# Tuning a nanobody against an anti-sigma factor antagonist

The target is an anti-sigma factor antagonist from Leptospiraceae.

Target sequence: MVIRETSSNQVVVITIEGEVDLYNAKELKDILDDKMRKHQYEIVVNLEKVPFMDSSGIGTLVTAMYKLKKYHGNLKVCSVHGSVAKVFKMTGMESHLEVFDTEEMAVQSLISERNSHSD

Starting nanobody, numbered sequentially along the chain: QVQLQESGGGLVQAGGSLRLSCAASGRTDSISVVGWFRQAPGKEREFVAAISRLFDSTKYVDSVKGRFTISRDNSKNTVYLEMNSLKPEDTAVYYCGAVPGTFNLNLRPSDIDYWGQGTQVTVSS

In silico complex, binder last:
Amino acid sequence: MVIRETSSNQVVVITIEGEVDLYNAKELKDILDDKMRKHQYEIVVNLEKVPFMDSSGIGTLVTAMYKLKKYHGNLKVCSVHGSVAKVFKMTGMESHLEVFDTEEMAVQSLISERNSHSD
Amino acid sequence: QVQLQESGGGLVQAGGSLRLSCAASGRTDSISVVGWFRQAPGKEREFVAAISRLFDSTKYVDSVKGRFTISRDNSKNTVYLEMNSLKPEDTAVYYCGAVPGTFNLNLRPSDIDYWGQGTQVTVSS
Repeated sequence: MVIRETSSNQVVVITIEGEVDLYNAKELKDILDDKMRKHQYEIVVNLEKVPFMDSSGIGTLVTAMYKLKKYHGNLKVCSVHGSVAKVFKMTGMESHLEVFDTEEMAVQSLISERNSHSD
Repeated sequence: QVQLQESGGGLVQAGGSLRLSCAASGRTDSISVVGWFRQAPGKEREFVAAISRLFDSTKYVDSVKGRFTISRDNSKNTVYLEMNSLKPEDTAVYYCGAVPGTFNLNLRPSDIDYWGQGTQVTVSS
């Protein structure tokens, strides 16, 4: 599992390449916790290059999303496909996480949520 | 661009059944969620049901649960609303709407990017 990070307009984009499972979901959790510690509360996770993710990987994302909401942030996911989409459905987690077709749409959604609180 | 065409509306007696179709054309691969809405005379357009392309997850307004079933046929780019046990209060113009880019099923009319022209459903006692 390779994790890359980019940042634009205070939104952190975490791009994952490779499988996410029980053995490496902890690494993903530690990266997400580090973003919260650094006051980076608006996160997009890009799953385009993830051919497989088990329930521990998805659970890590959901847990981080709820933690970020406590800081008035959020976590959104993009580019879910193949077997990962089936695991989302089987676990029911598609009702908890906002999923977008593209990274750009997910990033723009976070920016829109931020701006709706600025009045 | 996406174009939506509803069909299958008509006049039916209370307790009867209808099947509405929403045929999509154009850039149909961009559609993430299709929803059915309805509008009775003098009322606002209201949510009825929705289905996601990616997850095949469904959502229904409480008043139609157990009576209506939303489904889709990927080979025909068509979403269906099977309506059973119809009541006079189901009388409305039924619209299908499409949303690109997000798979959220909590849809309001303002969330819809593409609308069909509507099909009339009239339920008589």

All structures and changes in binding described here were computed, and none was checked by experiment.

## The binder's CDR2 and CDR3 loops

The first variant combined F55I in CDR2 with G101F in CDR3. The starting binder could not be placed reliably on the target, so neither old residue had known contacts. The predicted verdict was reduced binding. The variant was just as hard to place, leaving no structural explanation, and the starting design remained the parent.

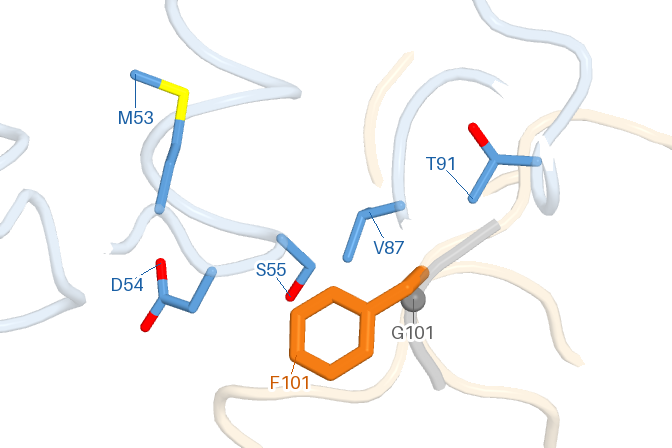
G101F near target M53, D54, S55, V87 and T91, with the old binder laid onto the new pose, the old side chain gray, the new one orange and target residues blue. Dashes in these pictures mark polar contacts in a single prediction; the text counts only contacts that most of the models share.

Next came S57Y in CDR2 and F103L in CDR3, again with no old contacts to consult. The binder was predicted to hold the target more loosely than the parent did. Its position stayed uncertain, and the effects of adding one aromatic ring and removing another could not be separated.

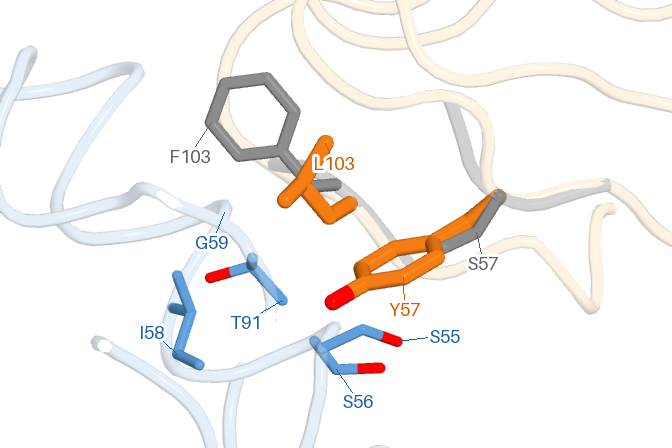
F103L and S57Y with target S55, S56, I58, G59 and T91, the old binder laid onto the new pose.

T102L and D113A changed two CDR3 residues whose partners were likewise unknown. This variant came out as an equivalent binder in the prediction and was not kept. It did settle into a defined pose, with L102 lying against target E98 and F100 and A113 making no lasting contact.

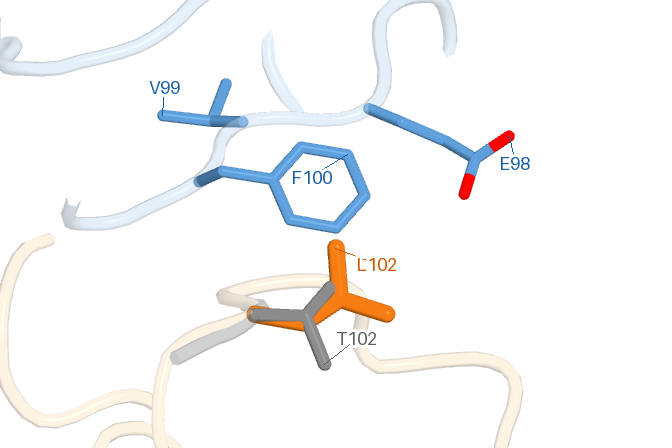
T102L beside target E98, V99 and F100.

T102R then replaced the same threonine on its own. The mutation was computed to be beneficial, and this variant became the parent. R102 packed against target F100, as leucine had, and also formed a salt bridge with E98. Arginine probably suited the spot because its long stem could rest on the aromatic ring while its charged tip met the acid.

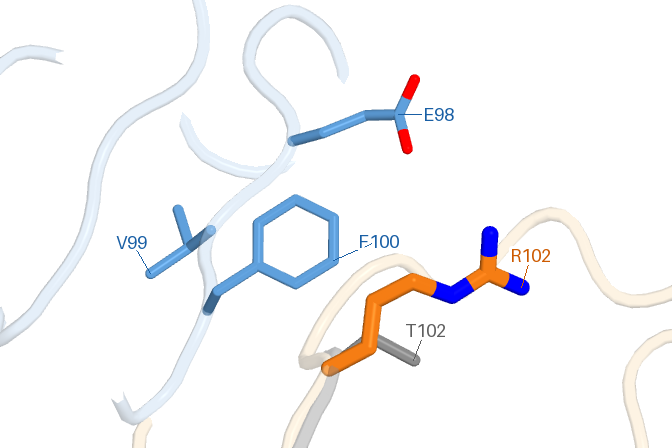
T102R beside target E98, V99 and F100.

## Around target E94 and the E98–D101 loop

In the new parent, binder S57 touched and hydrogen-bonded to target E94, a helix residue. With S57T, predicted affinity decreased. Threonine kept both interactions, so the contacts did not account for the loss, though its branched side chain may have fitted less comfortably.

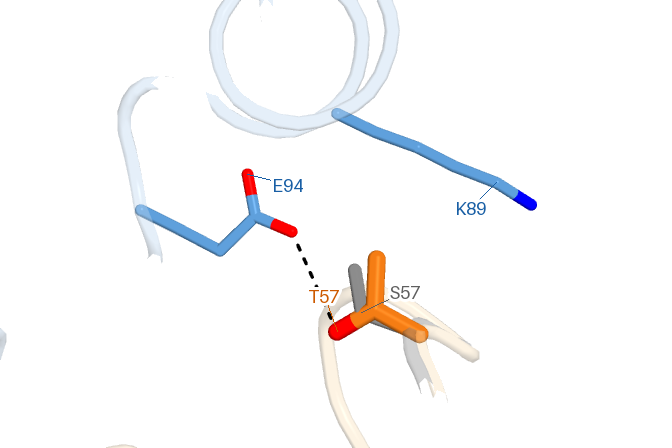
S57T with target K89 and E94.

S57Q changed that serine again, this time alongside G101Y. The binder's G101 had made a backbone-to-backbone hydrogen bond with the target's D101. Modelled engagement waned sharply, and the binder no longer had a dependable placement. Glutamine may have been too long beside E94, or tyrosine too bulky where the two backbones met.

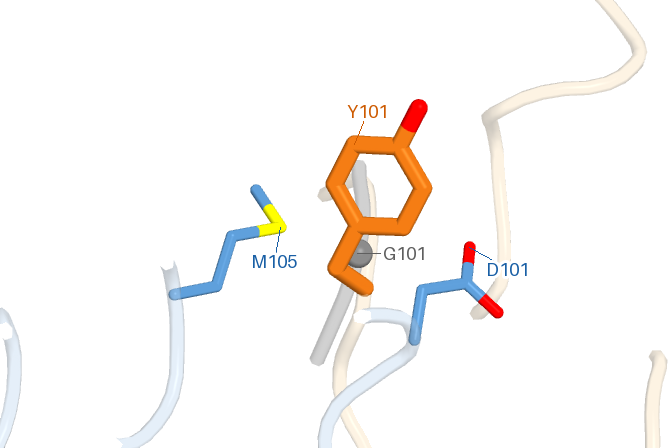
G101Y near target D101 and M105, with the variant laid onto the earlier design's pose.

R102D was paired with N106Y. The arginine had paired with target E98 and leaned on F100, whereas N106 had no regular partner. The computed verdict was greatly reduced binding, and the pose became uncertain. Aspartate would have put a negative charge next to E98, a likely source of repulsion, although N106Y may have contributed too.

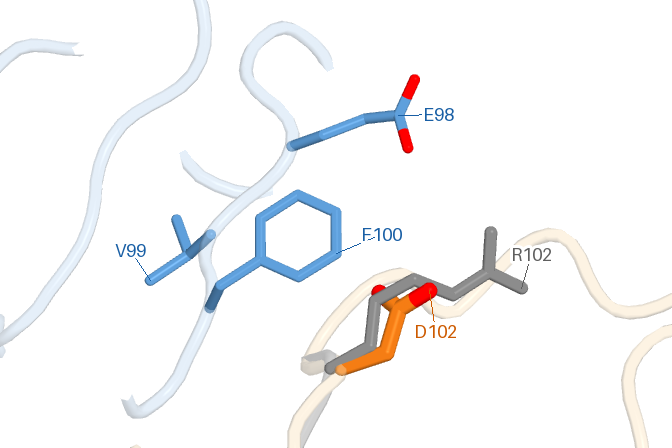
R102D near target E98, V99 and F100, with the variant laid onto the earlier design's pose.

The next variant carried D56E and F103L. Binder D56 had only grazed target K89, while F103 had lain along V99, F100 and D101 and hydrogen-bonded to V99 backbone to backbone. The binder was expected to hold on far more loosely than the parent, and no clear pose emerged. Losing the broad ring was a plausible cause, but the longer acid at 56 could not be excluded.

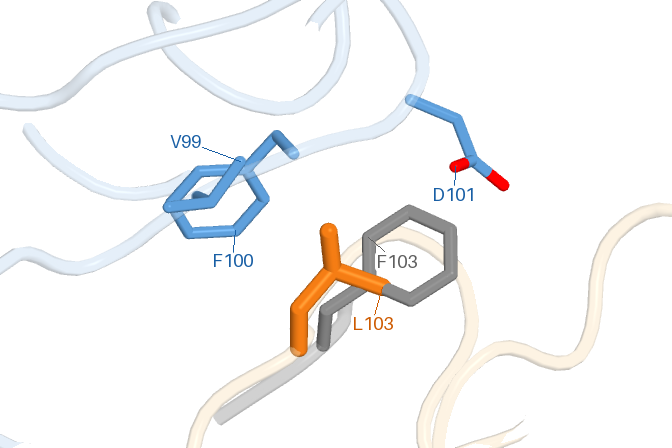
F103L with target V99, F100 and D101.

S32N changed a CDR1 serine that had just brushed target D101. The prediction was a severely impaired binder, with no trustworthy placement. So light a contact hardly explained so large a loss, unless there was little room for anything bigger than serine.

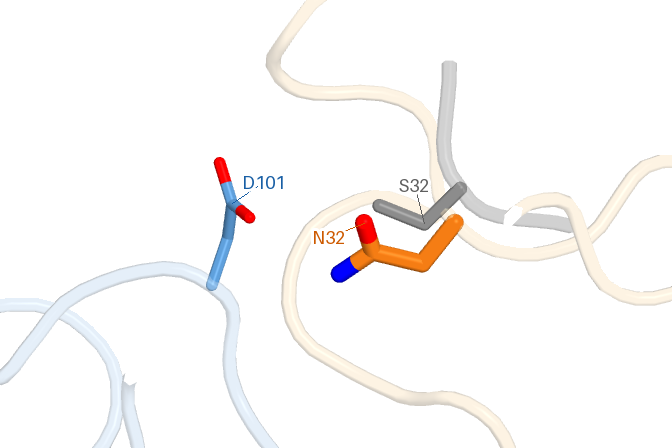
S32N near target D101.

N106G removed a CDR3 side chain that had made no consistent contact with the target. The mutation was modelled as inconsequential and was not carried forward. Glycine made no lasting contact either, suggesting that the asparagine had contributed little.

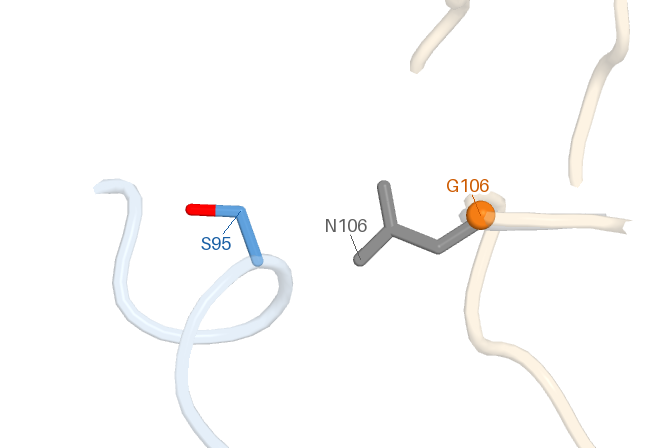
N106G near target S95.

R102T restored the original threonine in place of the arginine that met target E98 and F100, and L105V shortened a residue with no persistent target contact. Predicted affinity fell below the parent's. The pose was again undefined, as in the starting design. That fitted the idea that R102 anchored CDR3, though L105V was not tested alone.

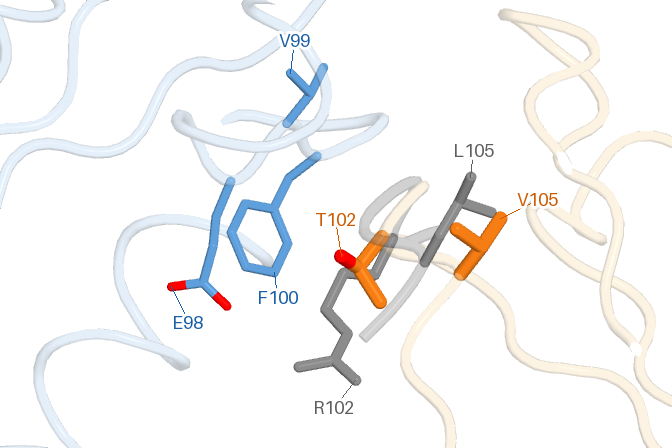
R102T and L105V with target E98, V99 and F100.

D56I put a hydrophobic side chain where the binder's aspartate had skimmed target K89. Computed engagement weakened, and the binder could not be placed with confidence. A branched, nonpolar residue may have been a poor neighbour for the lysine, or may have disturbed the shape of CDR2.

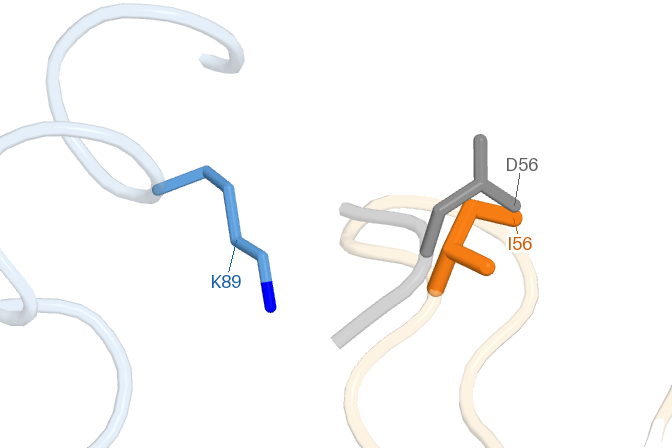
D56I near target K89.

F103Y and N104K came together. Binder F103 had run along target V99 to D101, with its backbone bonded to V99, and N104 had lightly touched E98 and V99. The predicted verdict was greatly improved binding, and this variant became the parent.

Y103 kept the backbone bond and the packing on V99 and D101. It no longer packed on F100, but it added a hydrogen bond to D101, as did binder S32. K104 had no stable contact. The tyrosine hydroxyl was an attractive explanation, yet the lysine's charge could also have helped near this acidic loop.

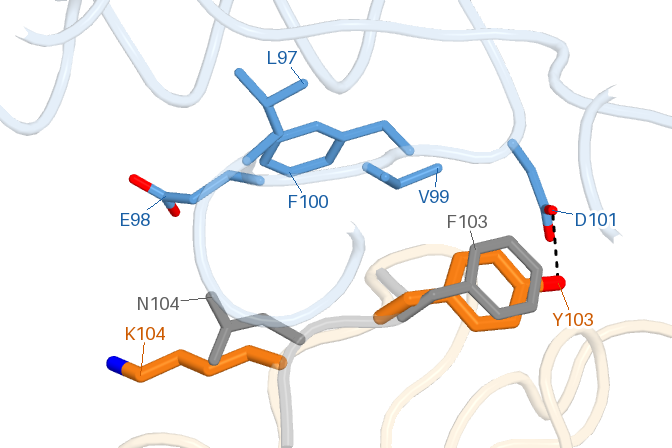
F103Y and N104K with target L97, E98, V99, F100 and D101.

## The rim, the CDR2 face and the base of CDR3

D29S changed a CDR1 residue with no regular target contact. The binder was predicted to hold on about as tightly as the parent, which stayed in place. Serine found no partner either, so this outlying charge seemed to matter little.

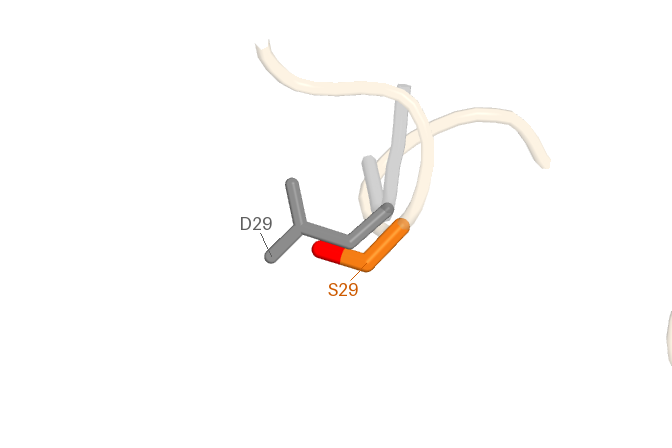
D29S, with no target residue close enough to be drawn.

R53F and G101K altered two binder residues that both met target D101, the arginine through a salt bridge and the glycine through its backbone. The result was a badly impaired binder in the model, without a reliable pose. Phenylalanine could not replace the ion pair, and lysine may have crowded the backbone contact despite its complementary charge. Either could have been responsible.

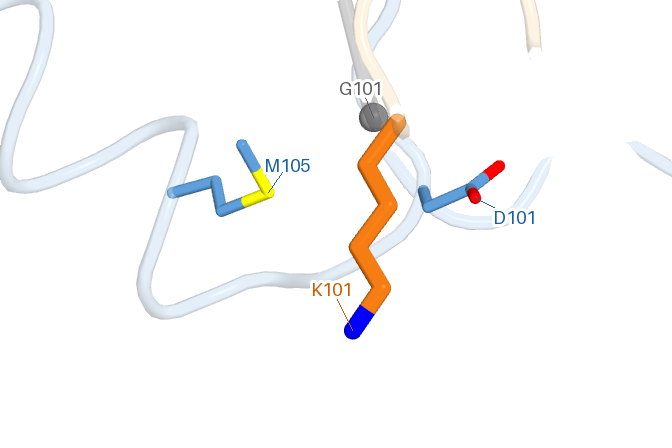
G101K near target D101 and M105.

F55V shrank a CDR2 residue that had packed against target A85, F88, E94 and V99 while its backbone hydrogen-bonded to K89. The mutation was computed to be strongly detrimental. Valine kept the backbone bond and touched A85 and K89, but lost F88, E94 and V99, and binder L54 came away from target V80. The ring apparently spanned a largely hydrophobic patch that valine was too short to cover.

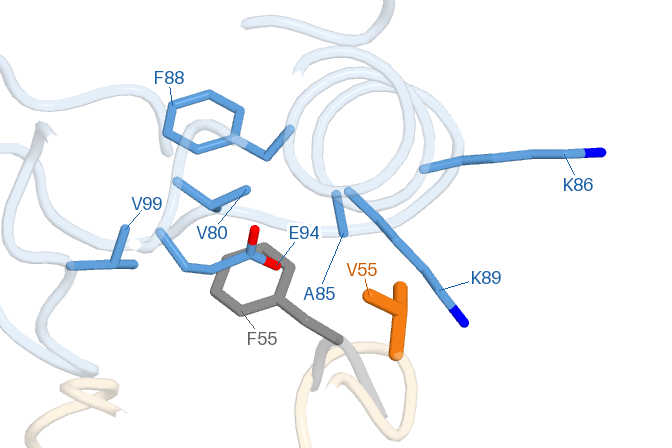
F55V among target V80, A85, K86, F88, K89, E94 and V99.

R108K and I112Y changed two CDR3 residues that had no sustained contact with the target. Predicted affinity increased, and this variant became the parent. Neither new residue engaged the target, and the hydrogen bonds from binder S32 to target D101 and from binder S57 to target E94 disappeared. The contacts did not explain the gain, which may have arisen from the way CDR3 was supported.

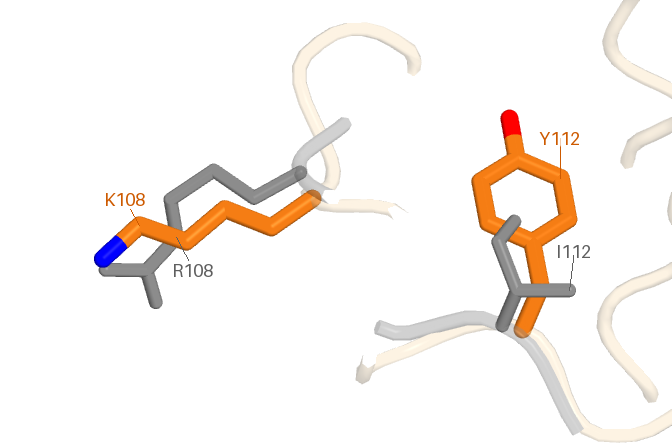
R108K and I112Y, with no target residue close enough to be drawn.

S57Y was then made alone, replacing a serine that by now only glanced off target E94. Modelled engagement declined, and the parent was retained. Tyrosine hydrogen-bonded to the backbone of target F88, K89 and M93 and packed against K89, G92 and E94. Binder F55, meanwhile, gained V80 and lost E94. The added contacts may have come at the cost of shifting CDR2, consistent with every larger residue tried at 57 appearing in a poorer variant.

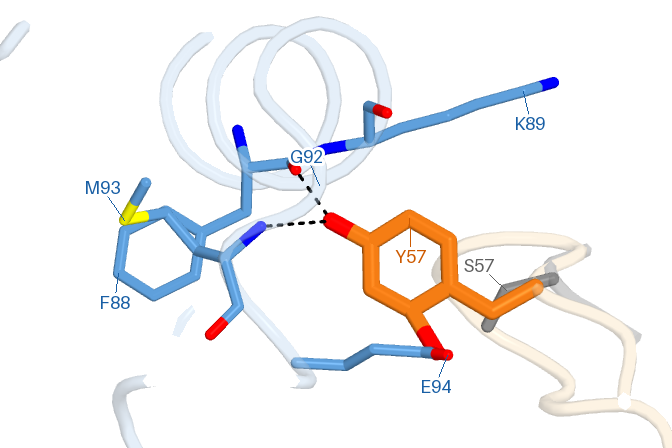
S57Y with target F88, K89, G92, M93 and E94.

## What the target wants from a binder

The best design carried T102R, F103Y, N104K, R108K and I112Y. It had a confidently modelled interface and was predicted to bind far better than the starting nanobody.

Final sequence: QVQLQESGGGLVQAGGSLRLSCAASGRTDSISVVGWFRQAPGKEREFVAAISRLFDSTKYVDSVKGRFTISRDNSKNTVYLEMNSLKPEDTAVYYCGAVPGRYKLNLKPSDYDYWGQGTQVTVSS

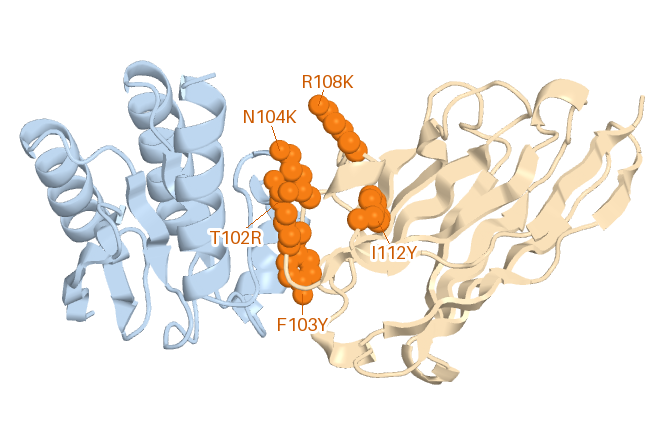
The final complex, with the target pale blue, the binder pale orange and the side chains that differ from the start shown as orange spheres.

The predictions favored a binder that lay along the target's E98–D101 loop and answered its acids with positive charges and hydrogen bonds. Binder R102 paired with E98 and rested on F100, and R53 paired with D101. Binder G101 and Y103 bonded backbone to backbone with target D101 and V99, respectively, and Y103 also hydrogen-bonded to D101. Arginine at 102 had direct support, whereas the case for arginine at 53, glycine at 101 and tyrosine at 103 rested on paired mutations.

Beside that loop, the predictions favored hydrophobic bulk from CDR2. Binder L54 covered target V80 and A85, and the large ring of F55 reached A85, F88, E94 and V99. Around these anchors, the preferred binder residues were small serines at 32 and 57 and aspartate at 56, while positions 29 and 106 tolerated the smaller residues tried. The K108 and Y112 pair was favored without any lasting target contact.

The predictions argued against shrinking F55 or enlarging S32 or S57, even when a larger residue made new contacts. With less certainty, they also disfavored an acid at 102, a large side chain at 101, and the loss of the charge at 53 or the ring at 103.